A phenylalanine on one helix of the target, a LysR substrate-binding domain-containing protein from Brevibacillus, lies among several hydrophobic side chains of a 68-residue minibinder. Beside it, the binder's first strand pairs with a target strand. All structures and binding outcomes here come from computation, and none has been measured.

Target sequence: MPHGLHNLGGITYKSLWIQPYSIILPEDHPLADQTDLSIAQLAQEPFVMLEREESPQGYDYVLSLCAKHGFSPRIVSQASRTDAVLMIVDAGIGITILSHHLLLYASPSLRFIDIQDEEHQVDIVASWKTANENPSVPLFIQEVETALQRLESRQP

Starting binder: SEPDVILTFRFRGGRLRPADADVDELIEEVEEIVEFFNDDGNVATLDVEPDDDDDDDETEIAVAIYLD

Predicted complex (target, then binder):
Amino acid sequence: MPHGLHNLGGITYKSLWIQPYSIILPEDHPLADQTDLSIAQLAQEPFVMLEREESPQGYDYVLSLCAKHGFSPRIVSQASRTDAVLMIVDAGIGITILSHHLLLYASPSLRFIDIQDEEHQVDIVASWKTANENPSVPLFIQEVETALQRLESRQP
Amino acid sequence: SEPDVILTFRFRGGRLRPADADVDELIEEVEEIVEFFNDDGNVATLDVEPDDDDDDDETEIAVAIYLD
């Protein structure tokens, strides 16, 4: 859920909607129960990836994330569909990183661990002049947040 | 005149969810909300280029909101 206000250069910013990526692994995986799982801990894990042609930005995000933490993922399998990737992970072949909302479709034997990262699949930011005293501004922001909650609850 | 609020929509692509449909629906709801706040319905949609030389998979939409 979006939250947090930022004030920079006389402009107030508020993040309204952020949907994170998650580390996805079998629930019996040794890393599944760690409370402070870091990306660097994945360096020796086999990765199952969605093919780049299916999600270029998602694929490149995973490579960039791993590189920021000092490694290149060892890709042991690729598939052209997300449900196939999740099935391969469920079979214990490797781990993956995909959008959090796939939790709604995933086997209950899969564990999702959200990545706290500034890069998100959808990012909606409201901005206004900090000195703007129009009382309709906070009311408008509240209505947009309410509308976003309705969209989020409609999960496909 | 200057807008009161700018909403910036950025989605970074992917085949996990058809983000275009969700964004279009949200924009329509925002337009309805603005009409409630602004008798003239002065909502301007500002399309911006994707960051750097990114291709069709990344879109940034800025919507200028004028409130009474």

Each design makes substitutions in the template, the best binder so far, and is compared with it.

## Design 1: Asp22Leu

Asp22, in the binder's helix, has no lasting contact with the target. Asp22Leu is predicted to be advantageous and enters the template. The binder repositions, with Leu22 against target Trp17 and His101 and its backbone hydrogen bonded to Tyr105. Those rings probably suit a nonpolar neighbor better than a carboxylate.

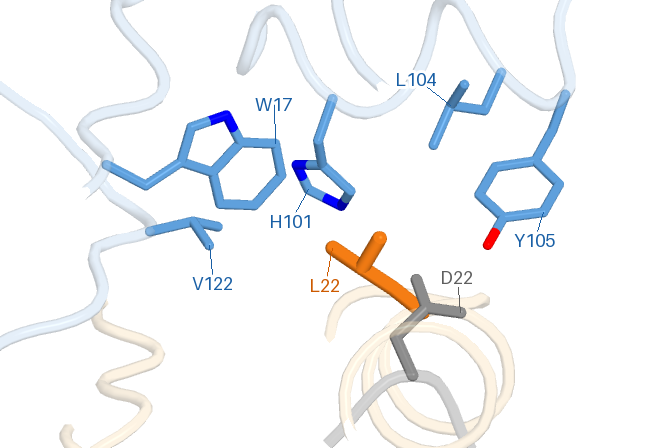
Asp22Leu near Trp17, His101 and Tyr105, with the old side chain gray, the new one orange and target residues blue. These views use one predicted model apiece and draw its polar contacts as dashes; the discussion ignores those that don't recur across predictions.

## Design 2: Val5Tyr

Val5, on the binder's first strand, nestles against target Val137, Phe140 and Ile141. With tyrosine there, the design is predicted to bind far worse. No reliable placement emerges, so there are no contacts to interpret, but a large ring with a hydroxyl may not fit this hydrophobic patch.

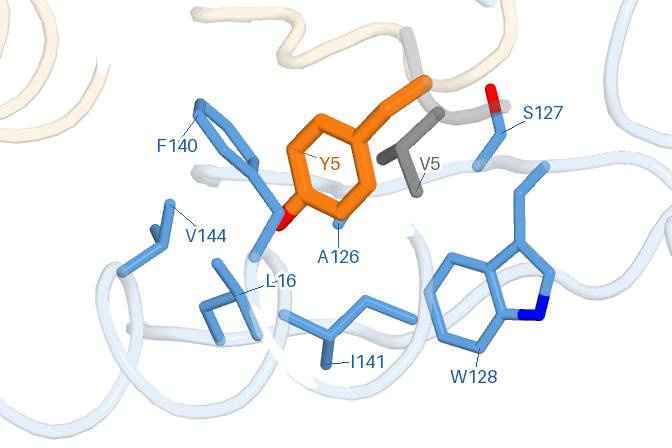
Val5Tyr near target Trp128, Phe140 and Ile141.

## Design 3: Pro18Asp and Ala21Arg

In the binder's helix, Pro18 touches target Leu102 and Tyr105, and Ala21 touches Tyr105. The design is a better predicted binder, and both substitutions carry forward. Asp18 keeps Leu102 and hydrogen bonds to target Thr82, while Arg21 lies against Tyr105. Either the new bond or the longer side chain could be responsible.

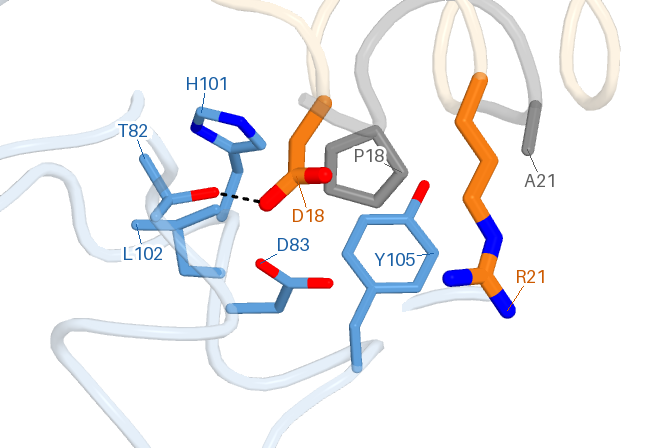
Pro18Asp and Ala21Arg near target Thr82, Leu102 and Tyr105.

## Design 4: Leu7Pro and Asp68Thr

Leu7, on the paired strand, contacts target Ala126 and Phe140, while the terminal Asp68 grazes Asn134 and Ser136. Together the substitutions are predicted to be severely damaging. Pro7 keeps only Phe140, Thr68 holds nothing, and the binder moves, losing the backbone pairing of its Arg12 with target Gln121. Proline lacks an amide hydrogen and plausibly distorts the strand, though its effect is not isolated.

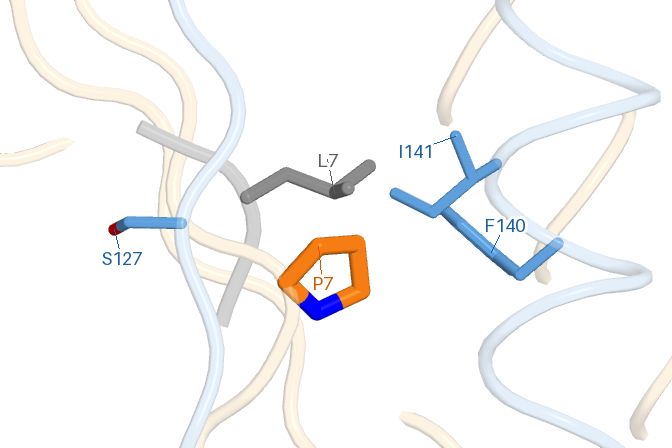
Leu7Pro near target Ser127, Phe140 and Ile141, with the old binder laid onto the new pose.

## Design 5: Leu7His and Glu25Pro

Leu7 again starts against target Ala126 and Phe140, and helical Glu25 brushes Tyr105 and Leu151. This design is expected to be a much weaker binder. His7 meets Phe140 and Val144, and Pro25 meets Tyr105. A polar ring in hydrophobic surroundings could be costly, as could a proline within a helix.

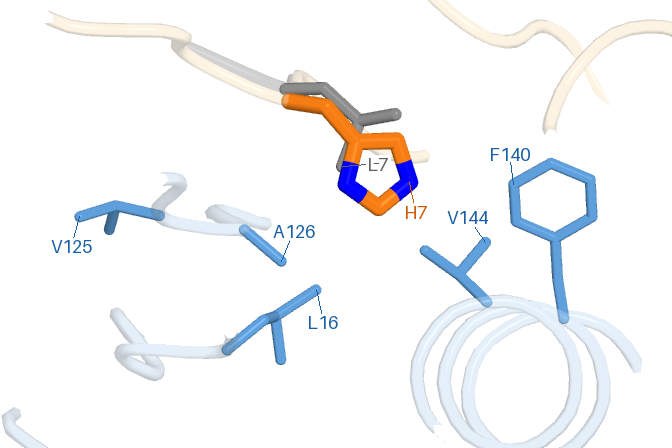
Leu7His near target Ala126, Phe140 and Val144.

## Design 6: Leu26Met

Leu26, in the binder's helix, rests on target Leu151. Methionine is predicted to be tolerated, leaving the template unchanged. It also reaches Ile124 and Leu148, but binder Val5 and Leu7 lose Phe140, which may offset the gain.

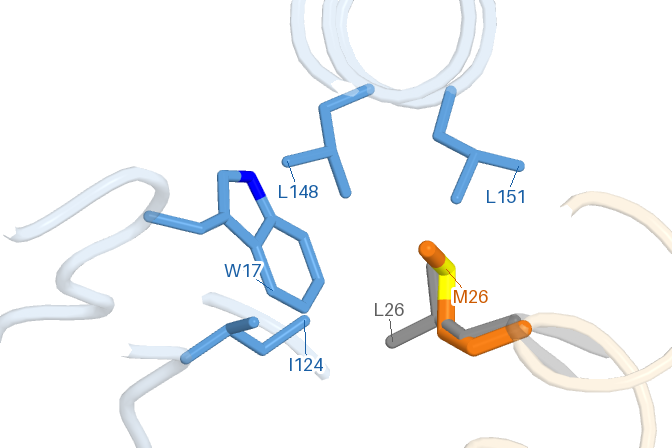
Leu26Met near target Ile124, Leu148 and Leu151.

## Design 7: Ile6Arg

Ile6 pairs with target Ser127, backbone to backbone. The arginine variant is predicted to bind about as well and is not kept. The pairing survives, probably because it depends little on the side chain.

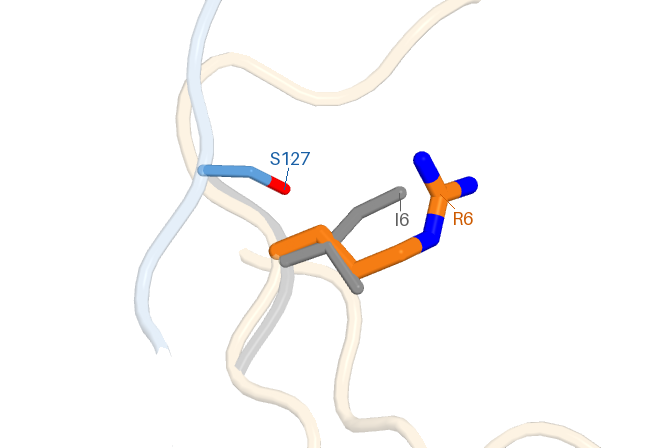
Ile6Arg beside target Ser127.

## Design 8: Asp4Tyr and Arg10Tyr

On the first strand, Asp4 hydrogen bonds to target Asn132, and Arg10 holds Asp123 through both backbone pairing and a salt bridge. The result is a far poorer predicted binder. Tyr4 only skims the target, while Tyr10 keeps the pairing and touches Asp123 and Val125. Losing the hydrogen bond, the salt bridge or both may explain the drop.

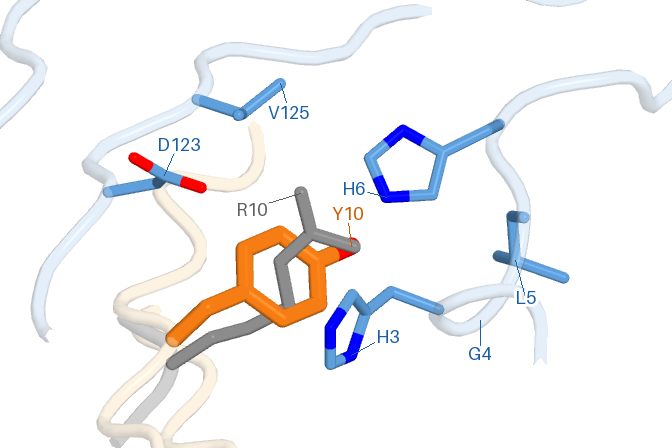
Arg10Tyr near target Asp123 and Val125.

## Design 9: Arg15Ile

Arg15, in the loop after the first strand, shares a backbone hydrogen bond with target Glu54. Isoleucine is predicted to be neutral, so the template stands. Ile15 leans on Gln121 instead, apparently an even trade.

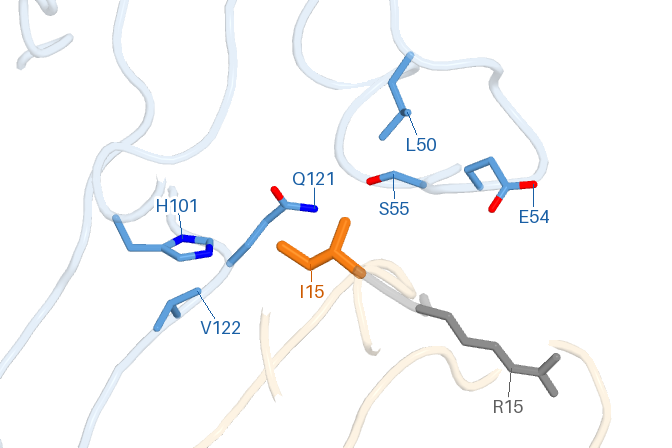
Arg15Ile near target Glu54 and Gln121.

## Design 10: Arg15Gln and Phe37Glu

Arg15 has its backbone bond to target Glu54, and helical Phe37 covers Ser136, Leu139, Phe140 and Glu143. The pair is predicted to be tolerated but is not adopted. Gln15 hydrogen bonds to Glu54 and the Ser80 backbone, while Glu37 gives up the packing and approaches the like-charged Glu143. The new bonds may compensate, but the contacts do not clearly explain why this costs so little.

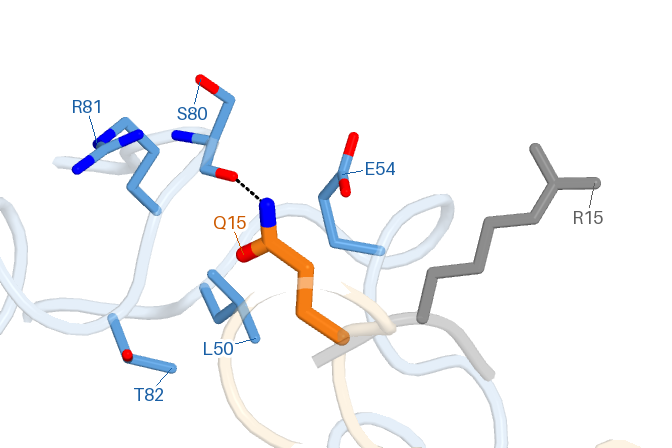
Arg15Gln near target Glu54 and Ser80.

## Design 11: Glu2Asp and Asp57Phe

Both positions lie in binder loops, where Glu2 forms a salt bridge with target Lys129 and Asp57 touches Pro56. Predicted binding is essentially unchanged, as is the template. Asp2 retains the bridge and Phe57 still meets Pro56, so each seems to do its predecessor's job.

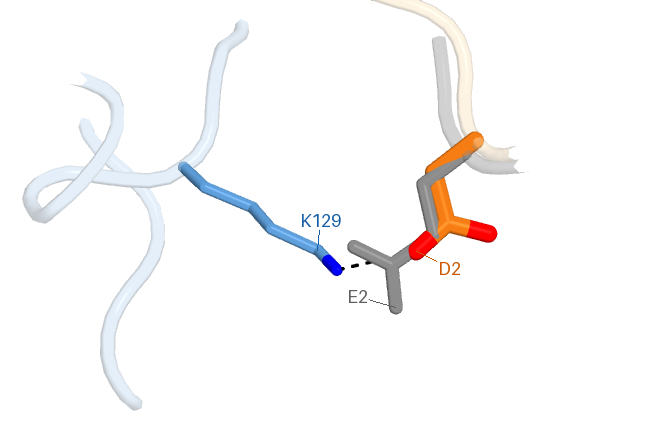
Glu2Asp beside target Lys129.

## Design 12: Arg21Lys

The binder's Arg21 lies against target Tyr105. The lysine version is an equally good predicted binder, and arginine stays. Lys21 keeps the contact, suggesting that either long side chain can cover the ring.

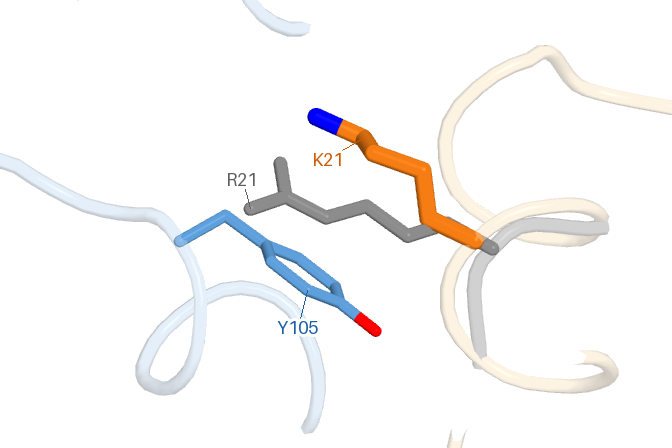
Arg21Lys beside target Tyr105.

## Design 13: Val5Leu and Gly14Ile

Val5 contacts target Val137, Phe140 and Ile141, while Gly14, in a loop, only skirts Glu54 and Pro56. This design is expected to be a stronger binder and becomes the template. Leu5 keeps Phe140 and Ile141, Ile14 settles against Gln121, and the backbone of binder Gly13 gains a hydrogen bond to Gln121. A better anchored loop is a plausible reason, but the substitutions cannot be separated.

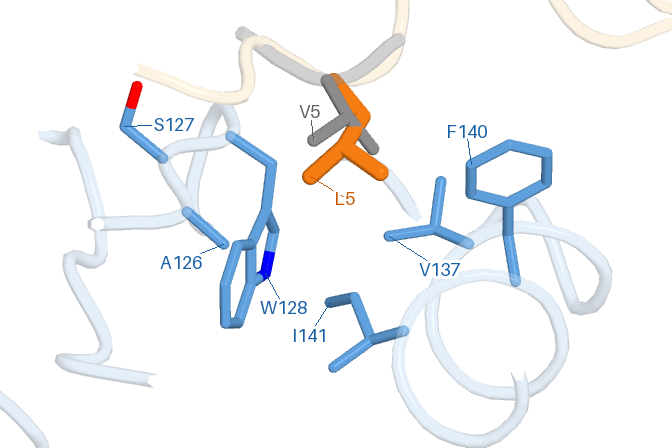
Val5Leu near target Val137, Phe140 and Ile141.

## Design 14: Leu5Ile and Ile6Val

Leu5 touches target Phe140 and Ile141, and Ile6 pairs with Ser127. The substitutions are predicted to be tolerated, and neither is retained. Ile5 adds Val137 and Val6 preserves the pairing. Position 5 seems to accept several branched aliphatic shapes, in contrast to tyrosine.

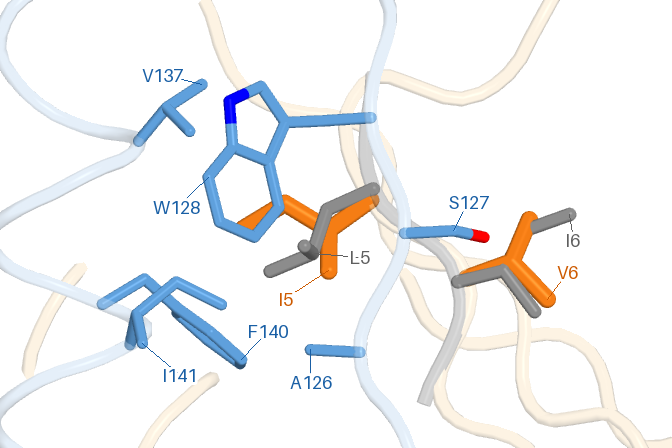
Leu5Ile and Ile6Val near target Ser127, Val137, Phe140 and Ile141.

## Design 15: Asn42Ile

Asn42 sits in a binder loop with no persistent target contact. With isoleucine, the design is predicted to bind better and becomes the template. Ile42 makes only glancing contact with target Ser136, too little to explain the gain.

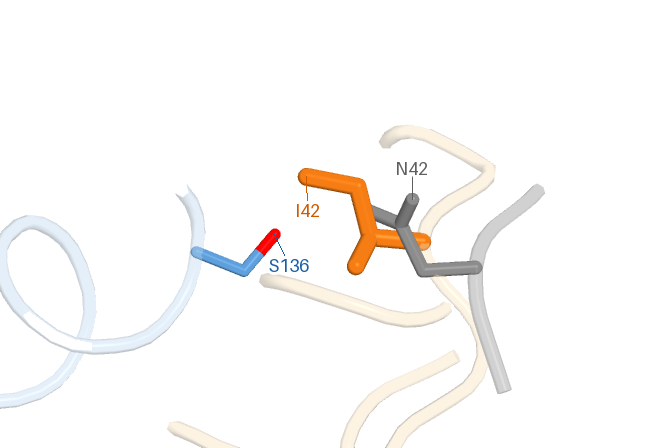
Asn42Ile near target Ser136.

## Design 16: Ile6Val and Arg15Ala

Ile6 pairs with target Ser127, and Arg15 now rests against Glu54 in a salt bridge. The design is a comparable predicted binder and is set aside. Val6 keeps the pairing, while Ala15 scarcely reaches the target. The bridge appears dispensable, although new contacts elsewhere, such as binder Ile14 with target His101, may compensate.

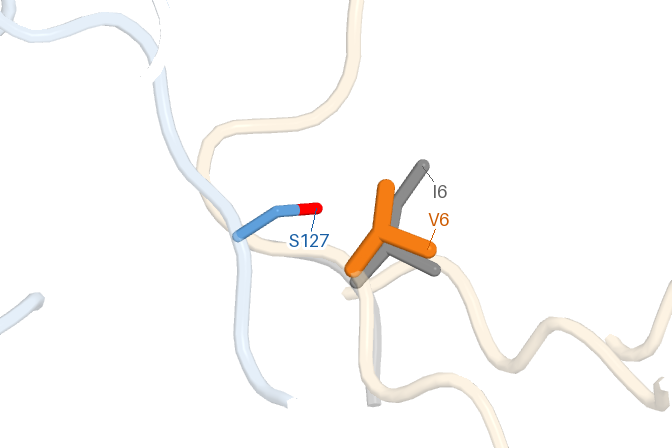
Ile6Val beside target Ser127.

## Design 17: Asp57Gly

In this template, the loop residue Asp57 does not consistently reach the target. Glycine is predicted to make little difference and is not kept. It makes no regular contact either, consistent with a peripheral position.

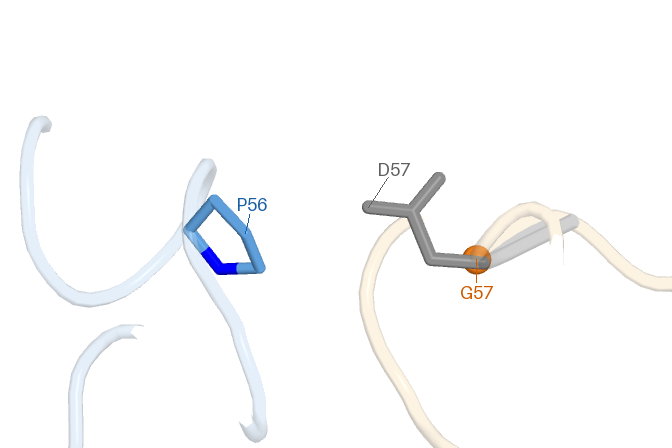
Asp57Gly near target Pro56.

## Design 18: Arg21Lys and Glu29Arg

In the binder's helix, Arg21 lies on target Tyr105, and Glu29 touches Ala147 and forms a salt bridge with Arg150. The design is expected to bind about as strongly, so the template remains. Lys21 keeps Tyr105, while Arg29 loses the bridge and nears the positive Arg154. Solvent may screen these charges enough to soften the reversal.

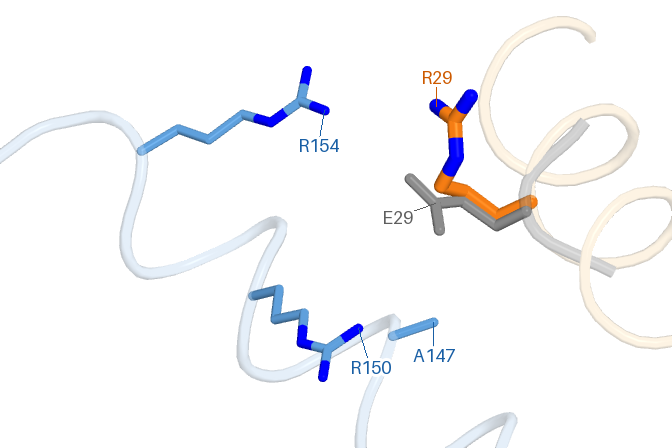
Glu29Arg near target Ala147, Arg150 and Arg154.

## What the target wants

The best binder is Design 15, which carries Val5Leu, Gly14Ile, Pro18Asp, Ala21Arg, Asp22Leu and Asn42Ile. It is predicted to bind far better than the start, with a confidently modelled interface.

Final binder: SEPDLILTFRFRGIRLRDADRLVDELIEEVEEIVEFFNDDGIVATLDVEPDDDDDDDETEIAVAIYLD

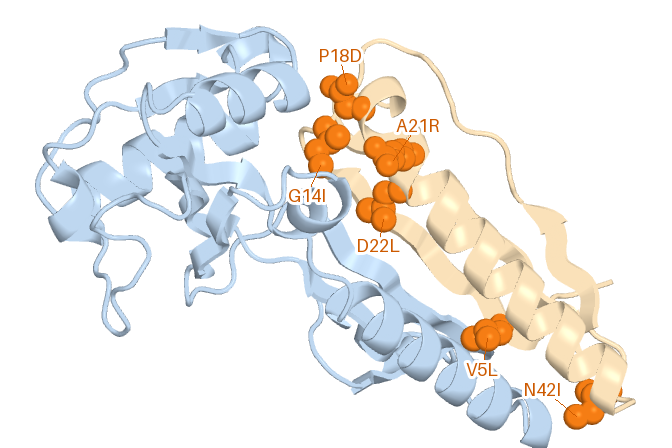
The final complex, with the target pale blue, the binder pale orange and side chains that differ from the start as orange spheres.

The predictions favor an unbroken binder strand whose residues 6, 8, 10 and 12 pair with target Ser127, Val125, Asp123 and Gln121. They favor aliphatic side chains at binder positions 5 and 7, toward target Phe140, Ile141 and Val144. Binder Val30, Ile33, Val34, Phe37, Ile65 and Leu67 also surround Phe140, although only Phe37 is tested, and its loss is tolerated alongside another substitution.

Leucine at binder position 22, against target Trp17 and His101, and isoleucine at 42 are each favored on their own. Ile14 with Leu5, and Asp18 with arginine or lysine at 21, are supported only in combination. Binder positions 6, 15 and 57 accept varied side chains, and the salt bridges from 15 and 29 appear optional.

The predictions argue against tyrosine at binder position 5. With less certainty, because these substitutions come in pairs, they also disfavor proline or histidine at 7, proline at 25, and trading the polar contacts of Asp4 and Arg10 for tyrosines.